# Shaping a nanobody against an SRPBCC domain protein

The target is an SRPBCC domain-containing protein from Cytophagales. Its binding site spans strands, helices and nearby loops, mixing hydrophobic side chains with polar groups.

Target sequence: MKTTDDIEKRTLTITRTFDVPRALAWDAWTQPEHIAKWWGPKGMKVSIRKHDFREGGEWEYSMPMPNGQEFMSFGKYSRIVKPELIETSANFVPMTEGVTIVATFADKGDKTDFVFKVIHPTEAYCKQQEDMGFFNGWGSVFEGLSKYLLTLV

Starting nanobody: QVQLVESGGGLVQAGGSLRLSCAASGRTSRINRMGWFRQAPGKERESVAAILAIGGRTHYADSVKGRFTISRDNSKNTVYLQMNSLKPEDTAVYYCAAIVPRKGNIFYYDVYWGQGTQVTVSS

This is the structural model for those sequences.
């Protein structure tokens, strides 16, 4: 039986405080017109192929990379507690697969405390993903999200 | 840097089998996944099969499921493609590929390619 300690050893976590109300941060994570603006590296056009935002619904976004390569993001929502929690399976082909994302949004008045957890299938995979630049990659994405959110206020 | 060398291609009759090998050398500890692609004359290169470096999960194109098997020998940094029940439509140059994340950002990667090996399936 897996315990909280087992999951923690295979989870990578990023935290951010966004200078926008929670409702806006939630909208940016849940409305496809917003997702297309901030998902992925700066300057990349993101195509929304699927966005069925409900428990059991599938999501799928693609983005062409500058070198002609393609990056595919997709998964299935497993738990949604509006406006505070999204849980989904996730894959970011070809670099990451078989993970679970848990995103949480805490109300801080005119700010939002955001927690992004990625649970990996094993400790070894989690270590590999960290060593390959998990924090720099996702950190840069959330810097972009922070800037995008400010354009909406 | 990663170098990939394929072997095992050749001429085989429909219904036959071939086993391709891809030996990886150089900085192989950074390989995220390896796979096989193929390119028939006049067609775009397409993914055939892939295997993750950690955990060994495999993926297959629908056209080869049940007939092809990708496997890995970690002690030799070698990936194999067992091709059974070959069809003339499988005729192509088969390329080994390795995906290596660029250091410092998981969203960027390099693809290393082998030279290719010809597989010809006669009817």
């Amino acid at each position: 039986m897996k315990t909280t300690d087992d999951i923690e050893k295979r989870t990578l976590t990023i935290t951010r405080t966004f200078d926008v109300p929670r409702a806006l941060a939630w909208d940016a994570w849940t409305q496809p017109e917003h997702i297309a603006k901030w998902w992925g590296p700066k300057g990349m056009k993101v195509s929304i192929r699927k966005h069925d935002f409900r428990e059991g619904g599938e999501w799928e976004y693609s983005m062409p990379m500058p070198n002609g390569q393609e990056f595919m993001s997709f998964g299935k929502y497993s738990r949604i507690v509006k406006p505070e929690l999204i849980e989904t399976s996730a894959n970011f082909v070809p670099m990451t697969e078989g993970v679970t994302i848990v995103a949480t949004f805490a109300d801080k008045g005119d700010k939002t405390d955001f927690v992004f957890k990625v649970i990996h299938p094993t400790e070894a995979y989690c270590k590999q993903q960290e060593d390959m630049g998990f924090f720099n990659g996702w950190g840069s994405v959330f810097e972009g999200l922070s800037k995008y959110l400010l354009t909406l206020v | 840097q990663v170098q990939l060398v394929e072997s095992g291609g050749g001429l085989v009759q429909a219904g036959g089998s071939l086993r391709l090998s891809c030996a990886a050398s150089g900085r192989t500890s950074r390989i995220n996944r390896m796979g096989w692609f193929r390119q028939a004359p006049g067609k775009e290169r397409e993914s055939v099969a892939a295997i993750l470096a950690i955990g060994g999960r495999t993926h297959y194109a629908d056209s080869v499921k049940g007939r092809f098997t990708i496997s890995r020998d970690n002690s030799k940094n070698t990936v194999y493609l067992q091709m059974n029940s070959l069809k003339p439509e499988d005729t192509a140059v088969y390329y080994c590929a390795a995906i290596v994340p660029r250091k410092g950002n998981i969203f960027y990667y390099d693809v290393y390619w082998g030279q290719g090996t010809q597989v010809t399936v006669s009817s």

Residues are numbered sequentially along each chain, not by an antibody scheme. All structures and changes in binding described here come from computation, with nothing measured in the laboratory. Every mutation is in the nanobody, and each mutant is built on, and compared with, the best design so far.

## 1. Ile99 to Val and Val111 to Lys

These CDR3 mutations leave predicted binding essentially unchanged. The smaller Val99 still rests against target Pro94, while Lys111 only grazes target Gln69, where valine had packed. Binder Tyr108 also loses contact with target Pro41. Neither mutation is kept.

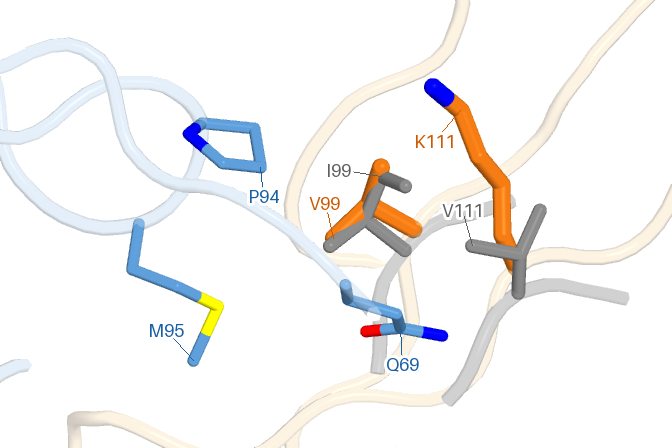
Ile99 to Val and Val111 to Lys, with old side chains gray, new ones orange, and target Gln69, Pro94 and Met95 blue. Dashes in these pictures mark polar contacts in a single prediction; the text follows the consensus of the predictions, so the two can differ.

## 2. Asn32 to Thr and Asp110 to Asn

Following these mutations, the nanobody is predicted to bind about as strongly as before. In CDR1, Asn32 touches target Met95 and Met132 and hydrogen-bonds to the Met95 backbone. Threonine retains only the Met132 contact, which suggests the bond is dispensable. Position 110, in CDR3, loses a faint contact with target Gln69. The starting design stays.

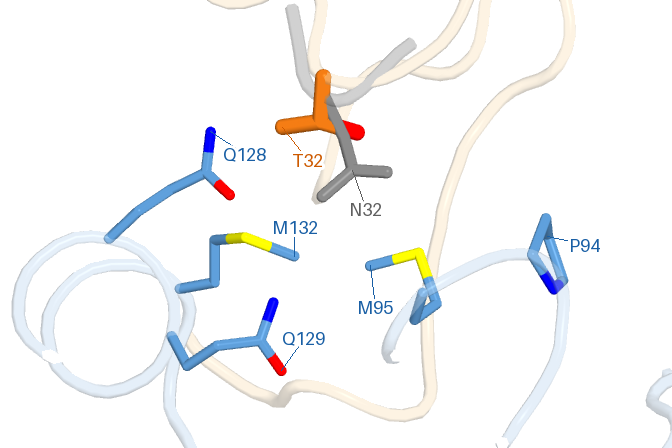
Asn32 to Thr beside target Met95 and Met132.

## 3. Asn32 to Arg and Asp110 to Glu

Once these mutations are made, the nanobody is expected to grip more loosely. Arg32 gives up target Met95 and lies against Gln128 and Met132, while Glu110 makes no lasting contact. A charged side chain may sit poorly beside the methionines. The pair is dropped.

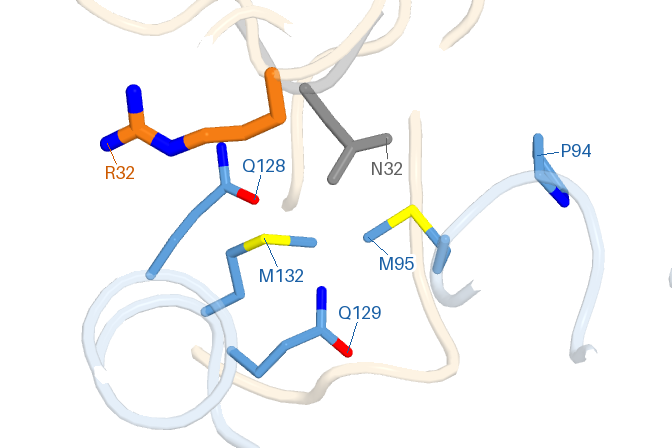
Asn32 to Arg near target Met95, Gln128 and Met132.

## 4. Arg57 to Tyr and Asn105 to Ala

This pair yields a far looser predicted binder. Tyr57, in CDR2, packs against target Glu97, which arginine only brushed. Ala105, in CDR3, loses light contacts with target Gly133, Asn136 and Gly137.

Its neighbour Ile106 loses both its packing against target Gln129 and its backbone hydrogen bonds to Met132 and Gly133. Asn105 may therefore help shape the loop, although either mutation could be responsible. Neither is retained.

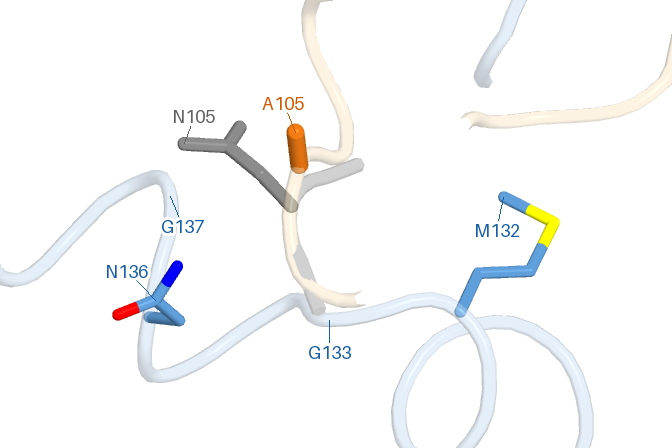
Asn105 to Ala with target Met132, Gly133, Asn136 and Gly137.

## 5. Asn32 to Lys and Gly104 to Pro

In a word, the prediction for this pair is worse. Pro104 preserves glycine's backbone hydrogen bond to target Asn136. Lys32, like arginine earlier, trades target Met95 for Gln128. The repetition suggests that long, positive side chains suit position 32 poorly, though proline may also strain CDR3. We stay with the starting design.

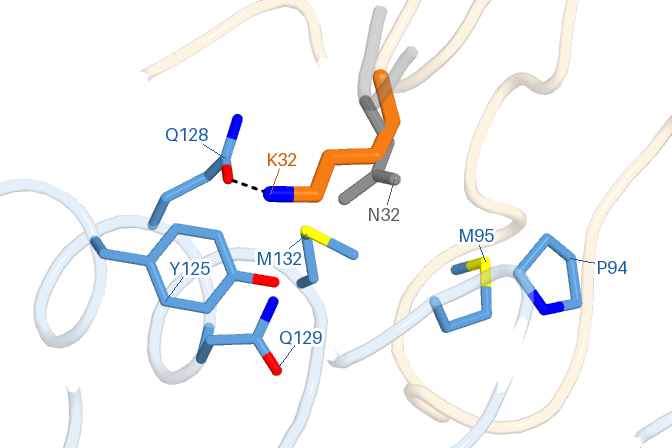
Asn32 to Lys near target Met95, Gln128 and Met132.

## 6. Phe107 to Val and Tyr108 to Met

These mutations greatly weaken predicted binding. Originally, Phe107 nestles among target Pro41, Phe71, Gly137, Trp138 and Val141, and Tyr108 lies against Pro41 and Met65. The mutant cannot be placed reliably on the target, so its contacts are unknown. Valine is plausibly too small for this hydrophobic pocket. Both mutations are discarded.

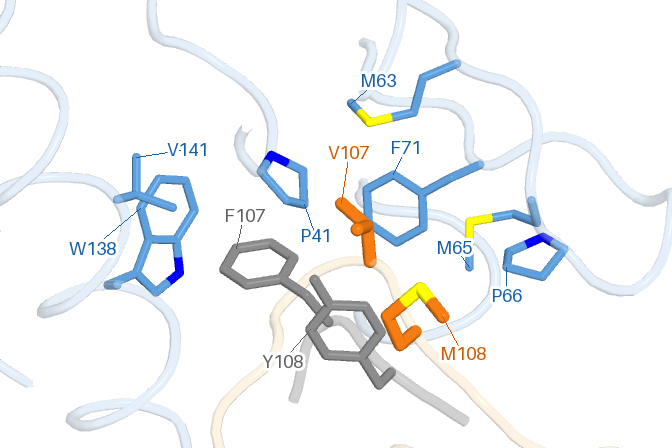
Phe107 to Val and Tyr108 to Met with target Pro41, Met65, Phe71 and Trp138.

## 7. Arg102 to Trp and Phe107 to Trp

With these mutations, the nanobody is modelled to bind about as well as before. Trp107 keeps phenylalanine's contacts, reaches target Gly40 and Met63, and hydrogen-bonds to the Gly137 backbone. Trp102 merely skims target Met132. The pocket seems to accept a larger aromatic ring, but extra contacts need not bring a gain. The pair is not adopted.

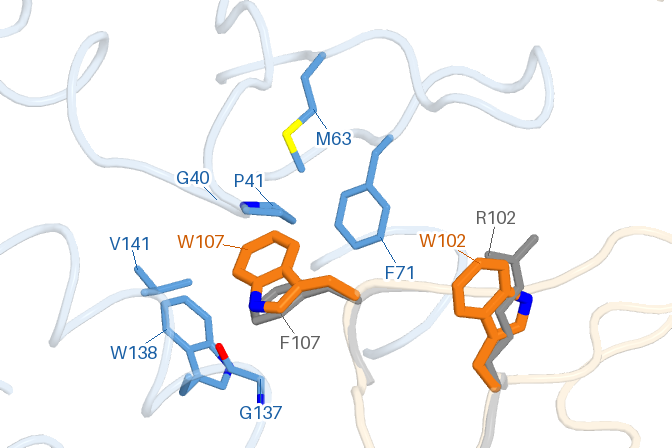
Phe107 to Trp and Arg102 to Trp with target Pro41, Met63, Gly137 and Trp138.

## 8. Asn32 to Leu and Ile54 to Leu

With both leucines in place, the nanobody is expected to grip more tightly. Leu32 gives up the backbone hydrogen bond but still packs against target Met95 and Met132, a natural setting for a nonpolar side chain. Leu54, in CDR2, meets target Ala124, Tyr125 and Gln128 as isoleucine did. Binder Asn105 also gains a backbone hydrogen bond with target Met132. Either leucine could supply the benefit, and this mutant becomes the best design so far.

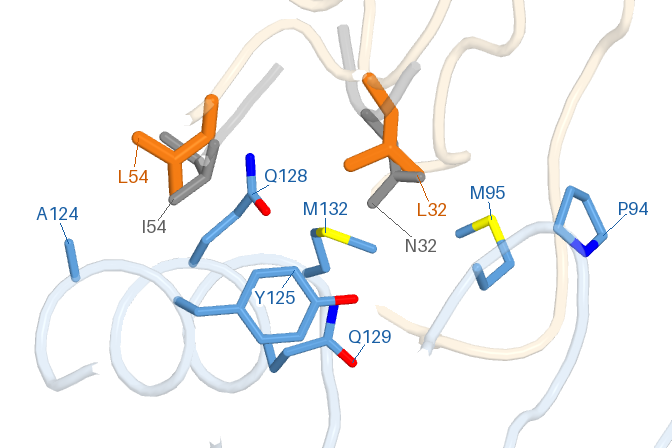
Asn32 to Leu and Ile54 to Leu with target Met95, Tyr125, Gln128 and Met132.

## 9. Asn105 to Asp and Phe107 to Glu

The result here is a much looser predicted binder. No dependable bound structure emerges to show what becomes of Asn105's backbone bond or Phe107's packing. Burying glutamate's charge in a hydrophobic pocket is probably costly, and Asp105 may add to the damage. Neither mutation is kept.

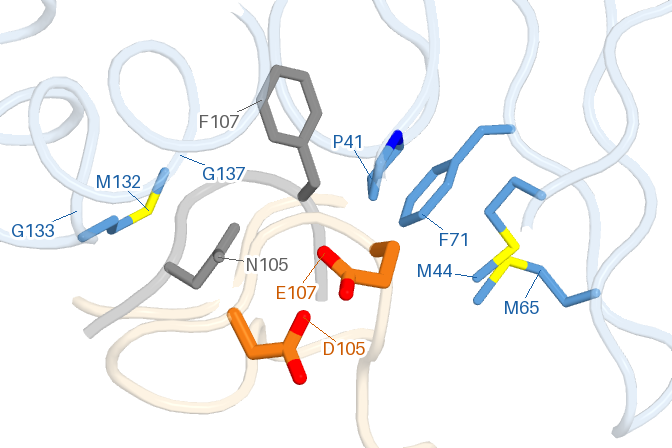
Phe107 to Glu and Asn105 to Asp with target Pro41, Phe71 and Met132.

## 10. Leu52 to Phe and Ile106 to Leu

Put briefly, this pair is predicted to be far worse. Phe52 touches target Glu97, as leucine did. Leu106 keeps the backbone hydrogen bonds and its packing against target Met132 and Phe134, but no longer packs against Gln129 or Gly133. Target Met65 also passes from binder Tyr108 to Tyr109.

These modest shifts do not fully explain so large a loss. Isoleucine's branching may matter, or Phe52 may be too bulky. Both mutations are dropped.

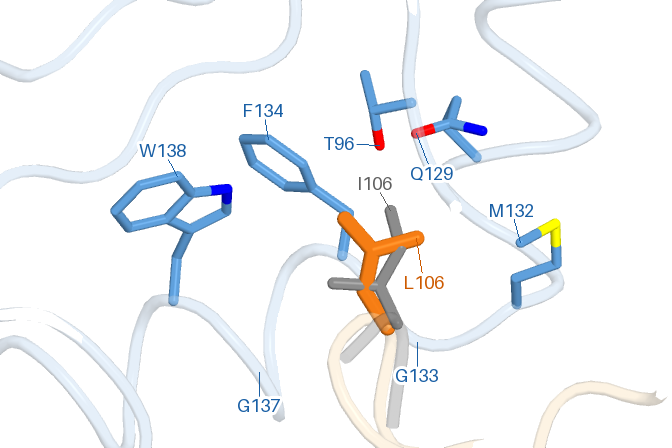
Ile106 to Leu among target Gln129, Met132, Gly133 and Phe134.

## 11. Gly55 to Asp and Ile99 to Val

Together these mutations strengthen predicted binding. Val99 maintains the contact with target Pro94, and Asp55 grazes target Tyr125, where glycine had no stable contact. Nearby, binder Arg57 gains a hydrogen bond to the backbone of target Glu97. Aspartate may help orient that arginine, but neither mutation is tested alone. Both are carried forward.

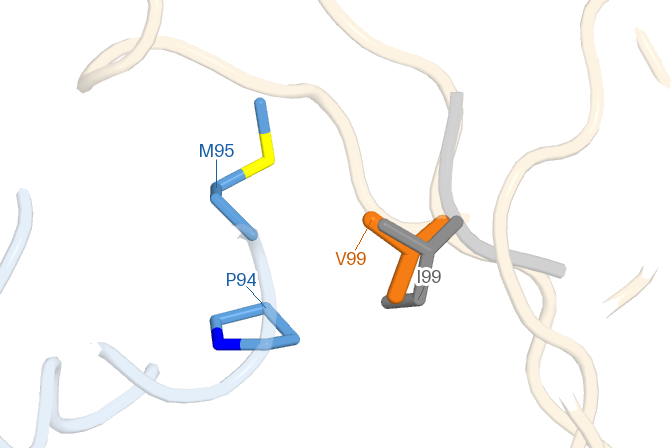
Ile99 to Val beside target Pro94 and Met95.

## 12. Ile106 to Arg and Phe107 to Leu

After these mutations, the nanobody is predicted to bind far more weakly. Arg106 loses isoleucine's backbone bonds and shifts onto target Gly137 and Trp138, while Leu107 retains only Pro41 and Phe71 of the pocket. Binder Gly104 also loses its bond to target Asn136. This stretch of CDR3 appears to slip out of place, and the mutant is set aside.

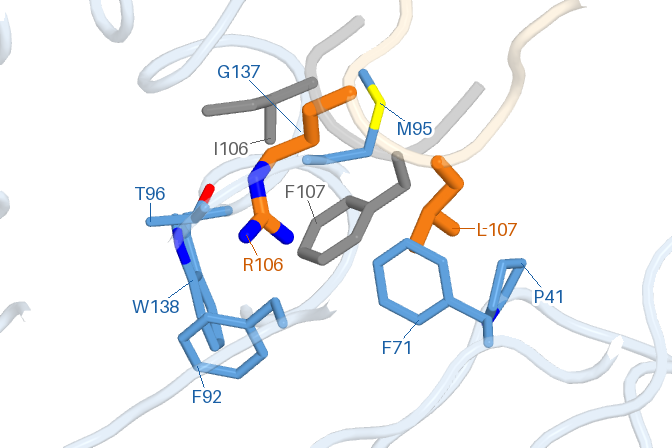
Ile106 to Arg and Phe107 to Leu with target Pro41, Phe71, Gly137 and Trp138.

## 13. His59 to Tyr and Arg102 to Glu

Once this pair is introduced, the expected grip is tighter. Tyr59, in CDR2, packs against target Glu97 without histidine's hydrogen bond. Glu102 loses arginine's faint contact with target Met132, and binder Ile106 stops packing against target Gly133. The contacts do not explain the gain, though a broader ring or the altered charge could contribute. This is now the best design so far.

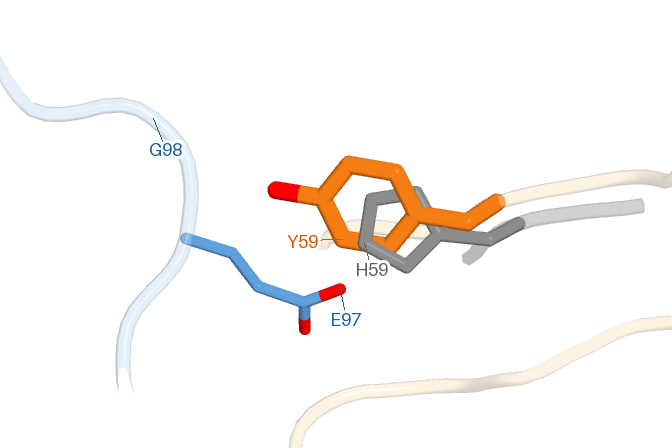
His59 to Tyr beside target Glu97 and Gly98.

## 14. Leu54 to Ile and Arg57 to Lys

These mutations produce a looser predicted binder. Ile54 touches the same helix residues as leucine. Lys57 keeps the positive charge but loses arginine's bond to the target Glu97 backbone and its packing against Tyr125. Arginine's flat guanidinium group may thus matter more than charge alone, although reversing position 54 could also contribute. Neither is kept.

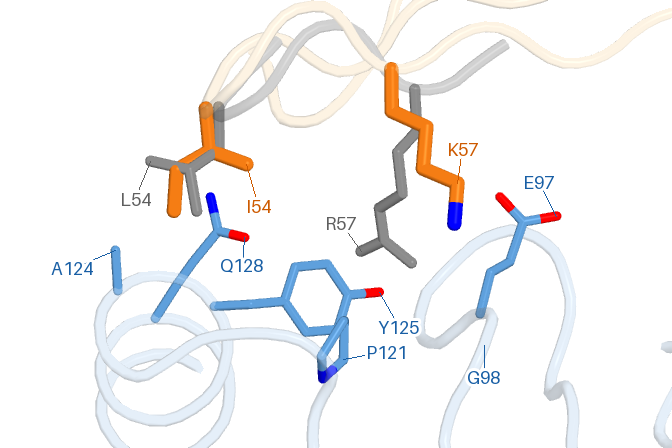
Leu54 to Ile and Arg57 to Lys with target Glu97, Ala124, Tyr125 and Gln128.

## 15. Arg57 to Tyr and Tyr109 to His

In short, the prediction is far worse. Tyr57 leaves target Glu97 and Tyr125 for Pro121 and Thr122, and binder Leu54 loses target Tyr125 and Gln128. His109 still touches target Pro94 and Met95 and gains a hydrogen bond to Gln69, but lacks tyrosine's packing against Asn67, Gln69 and Phe71. New polar contacts elsewhere apparently cannot compensate. The pair is discarded.

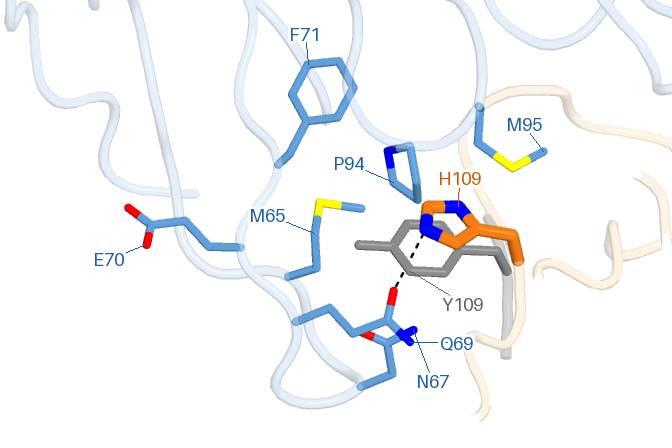
Tyr109 to His among target Asn67, Gln69, Phe71, Pro94 and Met95.

## What this target wants from a binder

The best design overall is mutant 13, predicted to bind far better than the starting nanobody. It carries Asn32 to Leu, Ile54 to Leu, Gly55 to Asp, His59 to Tyr, Ile99 to Val and Arg102 to Glu.

Final sequence: QVQLVESGGGLVQAGGSLRLSCAASGRTSRILRMGWFRQAPGKERESVAAILALDGRTYYADSVKGRFTISRDNSKNTVYLQMNSLKPEDTAVYYCAAVVPEKGNIFYYDVYWGQGTQVTVSS

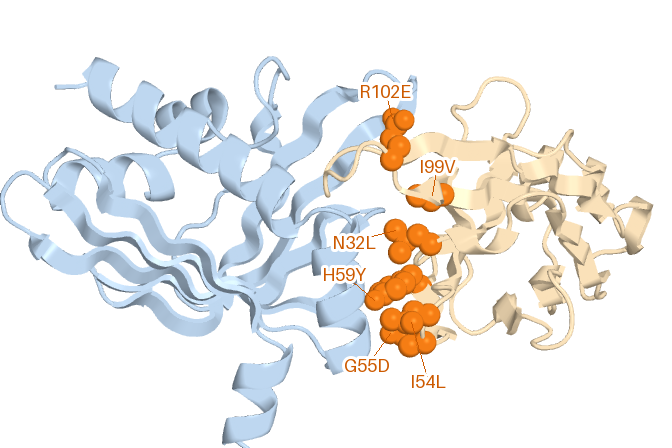
The final complex, with the target pale blue, the nanobody pale orange and its mutated side chains as orange spheres.

The predictions favor a largely hydrophobic CDR3 anchor. Ile106 lies against target Met132 and Phe134 with its backbone hydrogen-bonded, a large aromatic at 107 fills the pocket by target Phe71 and Trp138, and Tyr109 covers the neighbouring strands. Around this core, they favor leucine at 32 against the target's methionines, leucine at 54 against its helix, and Arg57 and Tyr59 at target Glu97, which also forms a salt bridge with binder Arg33.

They disfavor long, positive side chains at 32, smaller or charged ones at 107, and replacement of Arg57, Asn105, Ile106 or Tyr109. Because the mutations come in pairs, each of these single-position preferences remains an inference.